# A nanobody interface with the small subunit of exodeoxyribonuclease 7

The site on the exodeoxyribonuclease 7 small subunit from a Gemmatimonadota bacterium posed a problem of mixed charge. Its helices placed glutamates close to arginines, with few hydrophobic side chains between them, and an adjoining loop was largely polar. A binder had to cover this surface while compensating charged groups for the water they lost.

Target sequence: MADDEIQNNVTLEERLARLNEIVRNLEEDTIDLEVALELFEEGIQHVRGAQSILNNAELRVKELVGSNEDLEVQQLKDDS

Starting nanobody: EVQLVESGGGLVQAGGSLRLSCVASGIHVSIATLAWYRQPPGNERDWVATIMYKTVKYADSVKGRFTVSRDNAKNTLYLQMNSLEPEDTATYYCWDERKQIWGQGTLVTVSS

Co-folded model of the target and the binder:
């Protein structure tokens, strides 16, 4: 589920760092099952957040490449 | 089921302090990614702070005045607000990354 109402300042690097931390915790043999499920579910949200950031970056690259080839950049196509 | 219940809001004079609480159930506050947001009257909801395990990040507008902390034994997240200004008037919400849910909010009014 996207966080479309909120300006979330969590960066791609922060999400990836948290994911690494979650994975390390999940690899521990003594982890409680309920805690493991909580961590796994949170990890899914960080994957979704990271994907959203990458999709927005891809759109910006495609707009720049289009501008470079032929026409003016459509400045009003910003995510807003 | 995850539930977040904010409390501690109220009317405070400018320059004053207030501590908000977010009592959680169905999650372990010690490991969760949680955040504080606020919605000023007539405006969009703004990010205030996020706690991600051991790391806390603050919006520029509140750095040095607001502090996030946890009490793991009470499964509670806190927001300590100092040097309050009328612009801090808002409904404050606790938010959980895992379930993508909000609490009901607690109103803070800062009078001049």
């Amino acid at each position: 589920m996207a966080d479309d109402e909120i300006q979330n300042n969590v960066t791609l690097e922060e999400r990836l760092a948290r994911l690494n931390e979650i994975v390390r915790n999940l690899e521990e043999d003594t982890i409680d099952l309920e805690v493991a499920l909580e961590l796994f579910e949170e990890g899914i949200q960080h994957v979704r957040g990271a994907q959203s950031i990458l999709n927005n970056a891809e759109l910006r690259v495609k707009e720049l490449v289009g501008s470079n080839e032929d026409l003016e950049v459509q400045q009003l196509k910003d995510d807003s | 089921e995850v539930q977040l219940v904010e409390s501690g809001g109220g009317l405070v004079q400018a320059g004053g302090s207030l501590r908000l609480s977010c009592v959680a159930s169905g999650i372990h506050v010690s490991i969760a990614t949680l955040a504080w947001y606020r919605q000023p009257p007539g405006n969009e909801r703004d990010w205030v702070a996020t706690i991600m395990y051991k790391t806390v990040k603050y919006a520029d507008s509140v750095k040095g005045r607001f502090t996030v902390s946890r009490d793991n034994a009470k499964n509670t997240l806190y927001l300590q607000m100092n040097s309050l200004e009328p612009e801090d008037t808002a409904t404050y919400y606790c938010w959980d990354e895992r379930k993508q849910i909000w609490g009901q909010g607690t109103l803070v009014t800062v009078s001049s």

All structures were computed, and every outcome reflects a predicted interface rather than a measured affinity. Numbering is sequential along each chain, not by an antibody scheme, and residues belong to the nanobody unless assigned to the target. Each candidate was made from, and compared with, the best design so far, called the working design.

## The CDRs against the target helices

T33S/Y53V was a poorer predicted binder than the starting design. T33 in CDR1 had hydrogen-bonded to target E42, including through its backbone, and Y53 in CDR2 had rested against target E21. Serine kept a hydroxyl, but valine lacked tyrosine's reach. The candidate could not be placed reliably, so its contacts were unknown.

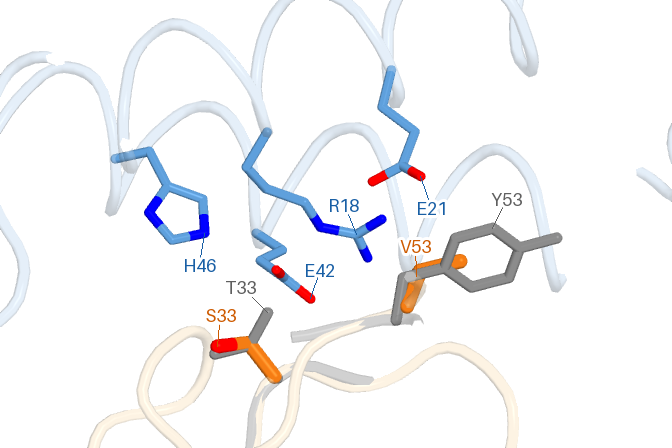
T33S/Y53V laid onto the earlier pose near target R18, E21, E42 and H46, with old side chains gray, new ones orange and target residues blue. Dashes in these pictures mark polar contacts in a single prediction; a bond that most other predictions lack is treated as absent in the text.

R98F/Q100I, both in CDR3, was predicted to boost binding and became the working design. R98 had formed a salt bridge with target E41, whereas F98 lay against target Q45 and R48. I100 lost the glutamine's contact with target Q45. Elsewhere, T50 gained a hydrogen bond to the backbone of target N8 and M52 reached target H46, while I31 and T33 lost their hydrogen bonds to target R18 and E42. The interface had apparently shifted, and neither substitution could be credited alone.

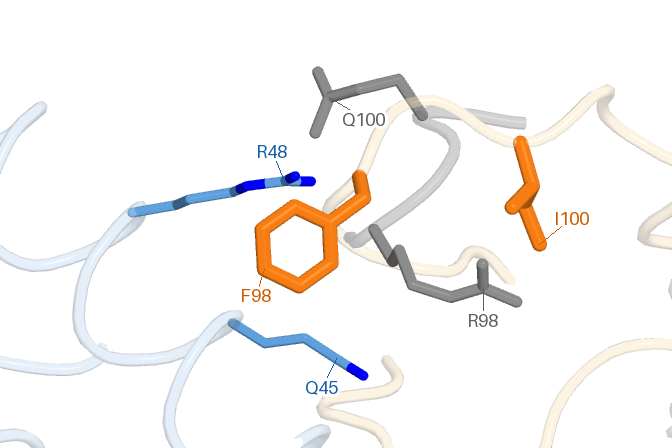
R98F/Q100I near target Q45 and R48, with the old binder laid onto the new pose.

## CDR2 at the target loop, with neighboring CDRs

K57P/F98R was expected to be a much weaker binder. K57 in CDR2 had made a salt bridge with target E14 and a hydrogen bond to the backbone of target N9, and proline could supply neither. Arginine also replaced the ring lying on target Q45 and R48, although the uncertain pose left its contribution unclear.

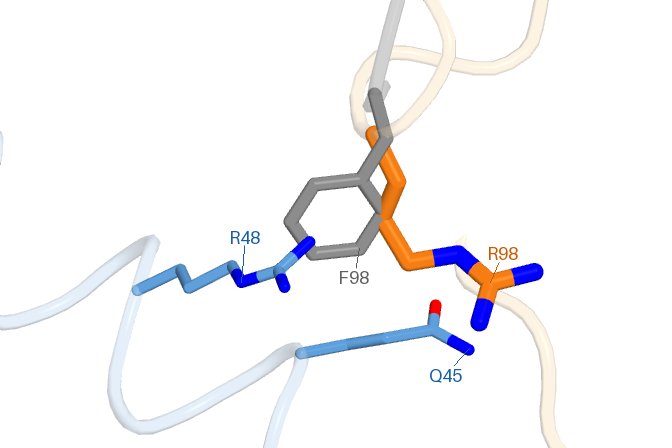
F98R laid onto the earlier pose beside target Q45 and R48.

A32S/K57P was also predicted to diminish binding sharply, and gave no dependable model. A32 in CDR1 had only grazed target Q45. The proline shared with the previous candidate was the likelier cause, since it removed a charge pair and constrained the backbone.

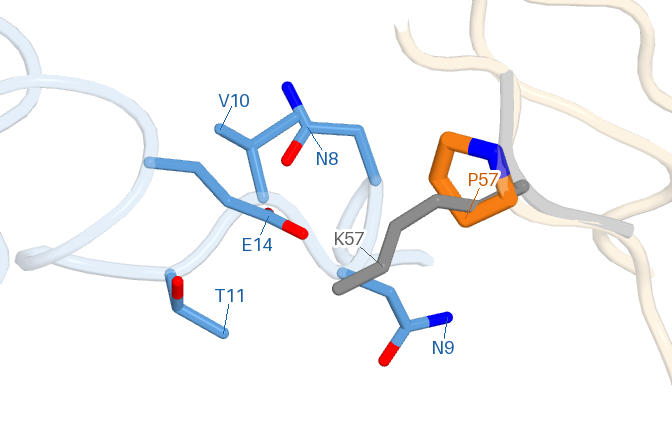
K57P laid onto the earlier pose beside target N8 to T11 and E14.

A32S/F98R was a poorer predicted binder, though by a smaller margin. It added a hydroxyl near target Q45 and replaced the F98 ring with the arginine of the starting design. No credible pose emerged, and the earlier contacts did not explain the decline.

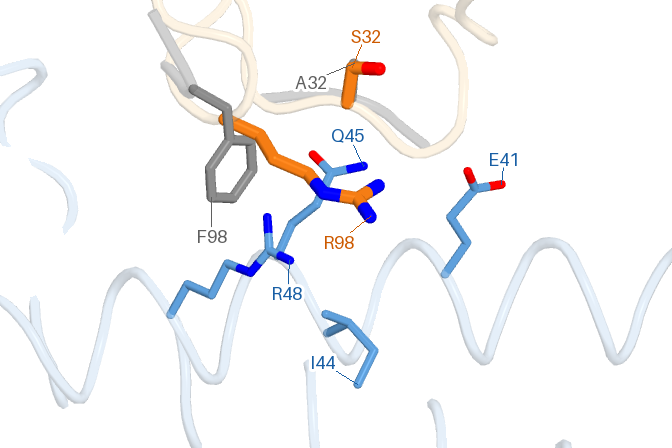
A32S/F98R laid onto the earlier pose near target E41, I44, Q45 and R48.

## CDR1 and CDR2 across the site

For I31T/T50I, the prediction was much weaker binding, with no settled pose. I31 in CDR1 had lain along target E38, E41 and E42, and threonine offered less hydrocarbon to cover them. Isoleucine at CDR2 position 50 lacked the hydroxyl suited to bonding with the backbone of target N8.

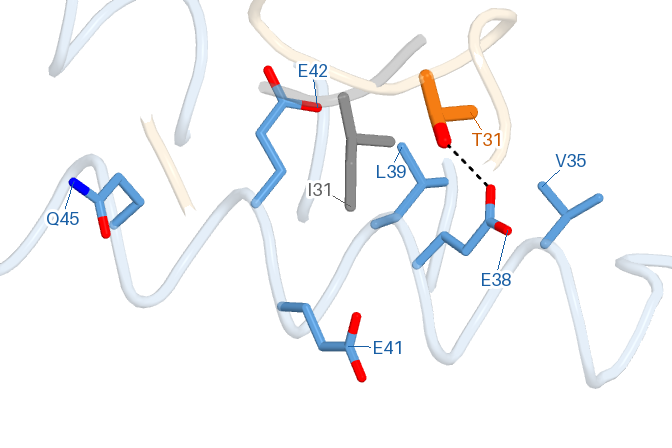
I31T near target V35, E38, L39, E41, E42 and Q45.

I31P/Y53F was a far poorer predicted binder and could not be positioned with confidence. Proline shortened the side chain facing the target glutamates and removed a backbone NH. Phenylalanine kept the ring that had met target R18 but lost its hydroxyl. Either could have contributed.

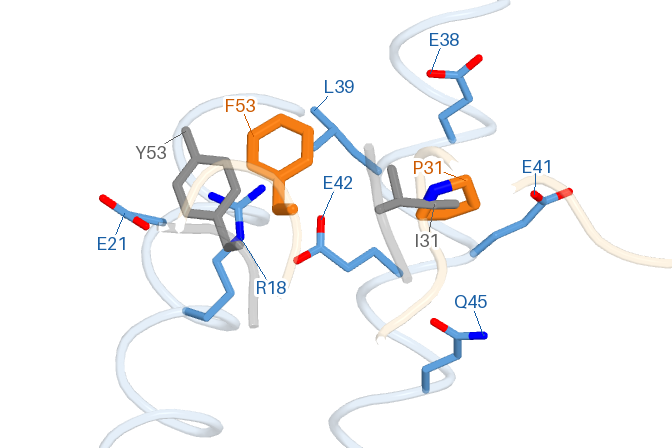
I31P/Y53F near target R18, E21, E38, E41 and E42.

S30Y/M52H was predicted to diminish binding greatly, leaving the pose unresolved. S30 in CDR1 had made no consistent contact, but M52 had nestled among target V10, E14, R18 and H46. A rigid, polar imidazole may have fitted there less well than methionine, or the added tyrosine may have crowded the interface.

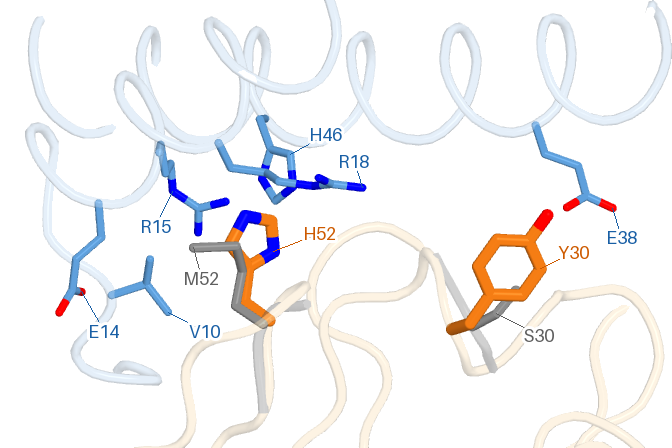
S30Y/M52H laid onto the earlier pose near target V10, E14, R18, E38 and H46.

## CDR3 and the center of the interface

E97D/F98Y was expected to be a much weaker binder. E97 in CDR3 had formed a salt bridge with target R15 and a hydrogen bond with target N8. Aspartate kept the charge but may have been too short for these partners, while tyrosine added a hydroxyl to the ring beside target Q45 and R48. No reliable model distinguished the two effects.

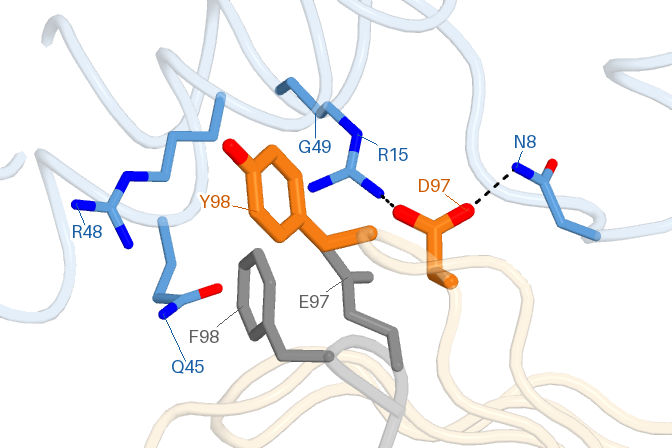
E97D/F98Y near target N8, R15, Q45, R48 and G49.

A far poorer predicted binder, again without a clear pose, resulted from T33E/E97N. Asparagine removed the charge paired with target R15. T33 had lightly touched target N8, V10, R15, Q45 and H46, and glutamate may have been too large for that space.

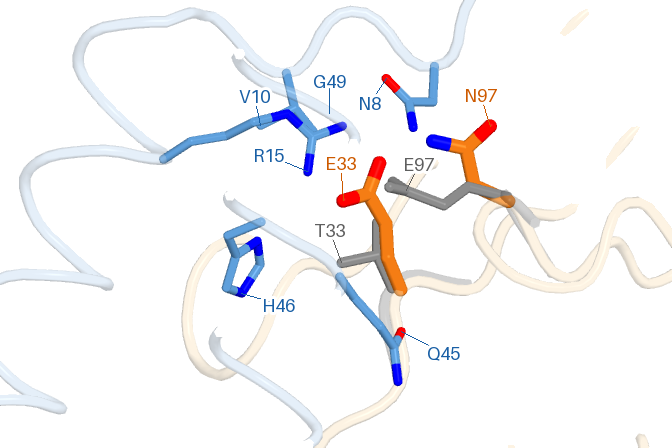
T33E/E97N laid onto the earlier pose near target N8, V10, R15, Q45 and H46.

I31E/E97Q was predicted to diminish binding severely and had no trustworthy pose. Glutamine kept the length of E97 but could not form its salt bridge with target R15. Glutamate at position 31 would have faced target E38, E41 and E42, probably with repulsion.

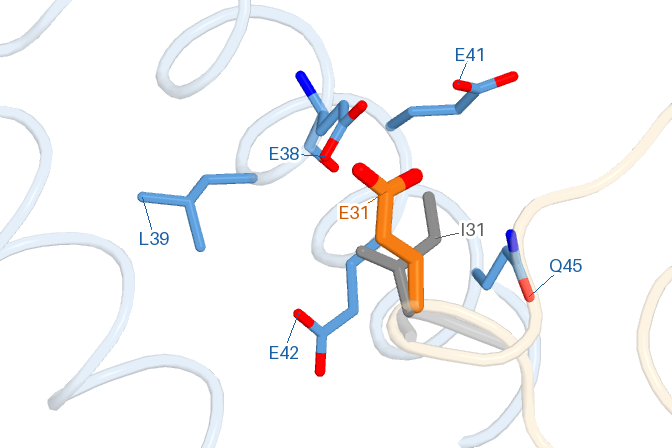
I31E laid onto the earlier pose near target E38, L39, E41, E42 and Q45.

I31E/T33V was likewise expected to be a much weaker binder, and its placement was uncertain. E97 was intact this time, which strengthened the suspicion against an acid facing the target glutamates. However, valine also removed the T33 hydroxyl from mostly polar surroundings.

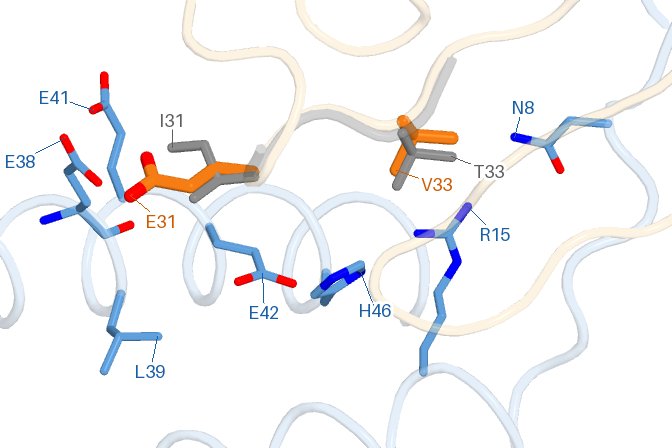
I31E/T33V laid onto the earlier pose near target N8, R15, E38, E41, E42 and H46.

## CDR2 together with CDR3

K57S/F98M was a far poorer predicted binder, with no well-defined pose. Serine avoided proline's backbone constraint but was uncharged and much shorter than the lysine that had reached target E14 and N9. Methionine removed the flat ring from target Q45 and R48. All three candidates lacking K57 had thus declined steeply, each with a second substitution.

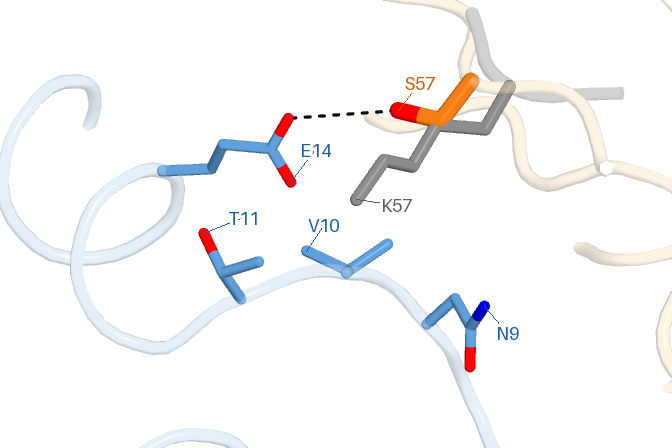
K57S beside target N9, V10, T11 and E14.

M52I/F98R was predicted to boost binding greatly and became the working design. I52 kept methionine's contacts with target E14, R18 and H46, though not V10. R98 still met target Q45, but left R48 and formed salt bridges with target E38, E41 and E42. The hydrogen bonds from I31 to target R18 and from T33 to target E42 returned.

Arginine suited this acidic cluster, yet F98R had fared worse in two candidates that retained M52. The branched, less flexible isoleucine may have favored a pose in which arginine could engage all three glutamates, but M52I was never examined alone.

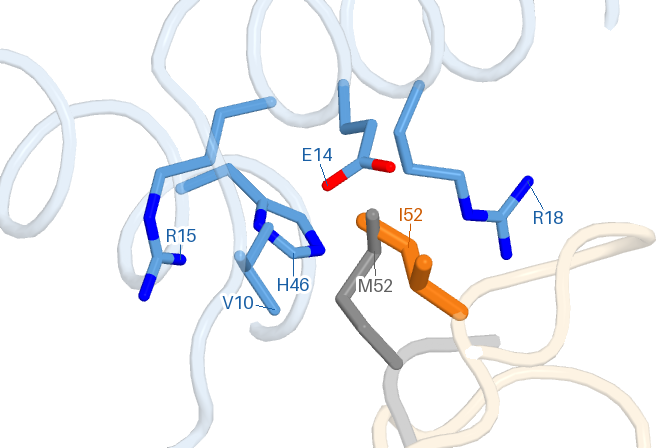
M52I among target V10, E14, R15, R18 and H46.

## CDR1 beside the acidic helix

T33F/I52T was expected to be a much weaker binder than the new working design. T33 now hydrogen-bonded to target E42 and H46, and phenylalanine replaced its hydroxyl with a bulky ring. Threonine at position 52 offered less nonpolar surface to target E14, R18 and H46. The candidate had no convincing pose.

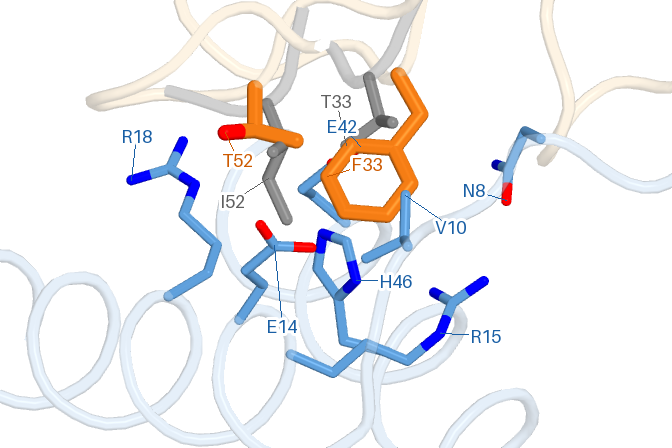
T33F/I52T laid onto the earlier pose near target E14, R18, E42 and H46.

I31H/T33K was predicted to diminish binding heavily, and its pose was also doubtful. I31 had fitted against target E38, L39 and E42, where histidine changed both shape and polarity. Lysine might have complemented target E42 in charge, but was probably too long to reproduce threonine's close hydrogen bonds.

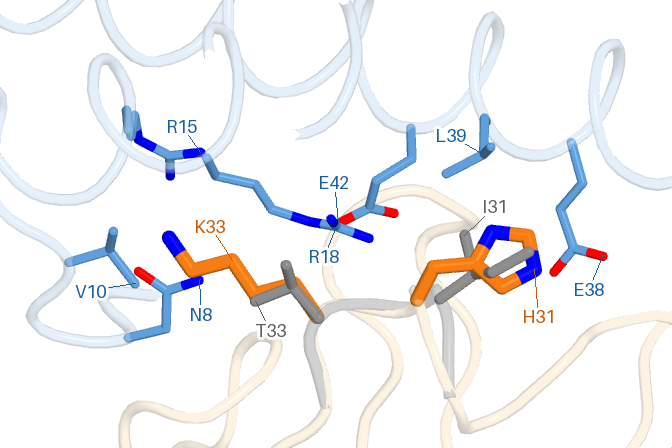
I31H/T33K laid onto the earlier pose near target R15, R18, E38, L39 and E42.

I27L/A32S, both in CDR1, was a better predicted binder and was carried forward. L27 only brushed target E38, as isoleucine had. S32 lightly touched target E38 as well as the E42 that alanine had met, and I52 regained contact with target V10. These small differences did not clearly explain the gain, and A32S had earlier appeared in two poorer candidates.

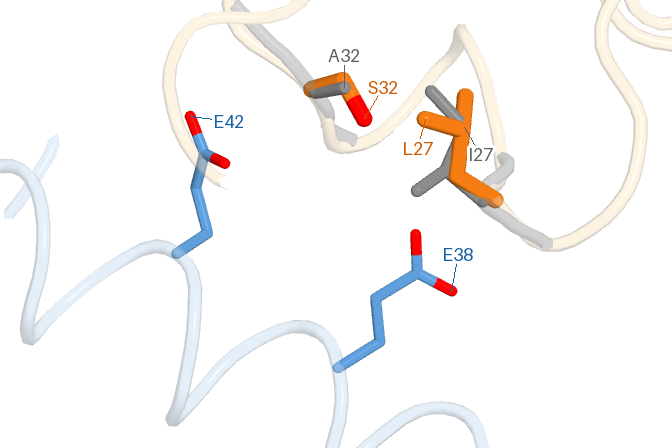
I27L/A32S beside target E38 and E42.

## The assembled interface

This last candidate was the best overall, a far better predicted binder than the start, with a confidently modelled interface. It carried I27L/A32S/M52I/Q100I, position 98 having returned to arginine.

Final nanobody: EVQLVESGGGLVQAGGSLRLSCVASGLHVSISTLAWYRQPPGNERDWVATIIYKTVKYADSVKGRFTVSRDNAKNTLYLQMNSLEPEDTATYYCWDERKIIWGQGTLVTVSS

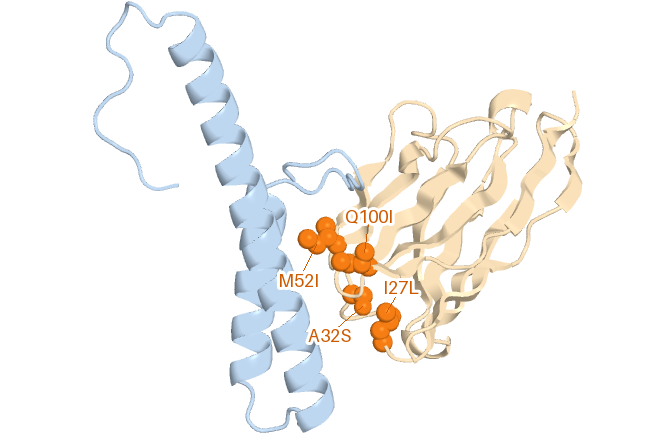
The final complex, with the target pale blue, the binder pale orange and side chains that differ from the start as orange spheres.

The predictions favored long, charged side chains matched to each patch: R98 for target E38, E41 and E42, K99 for target E41, K57 for target E14, and E97 for target R15, despite its proximity to target E42. Between these they favored branched hydrocarbon, with I31 against target L39 and its neighboring glutamates, and I52 among target V10, E14, R18 and H46.

Hydrogen bonds came from the small T33 to target E42 and H46, from H28 to target E38, and from Y53 to target E21. The target loop was held through its Q7, N8 and N9 backbone by Y37, T50 and K57, with W47 and W95 lying against it.

The predictions disfavored removing the charge at 57, shortening or neutralizing E97, placing polar residues or proline at 31 or polar residues at 52, and replacing T33, especially with something large. Because substitutions always came in pairs, these preferences remained inferences, and positions 32 and 98 suggested that a residue's value depended on the rest of the interface.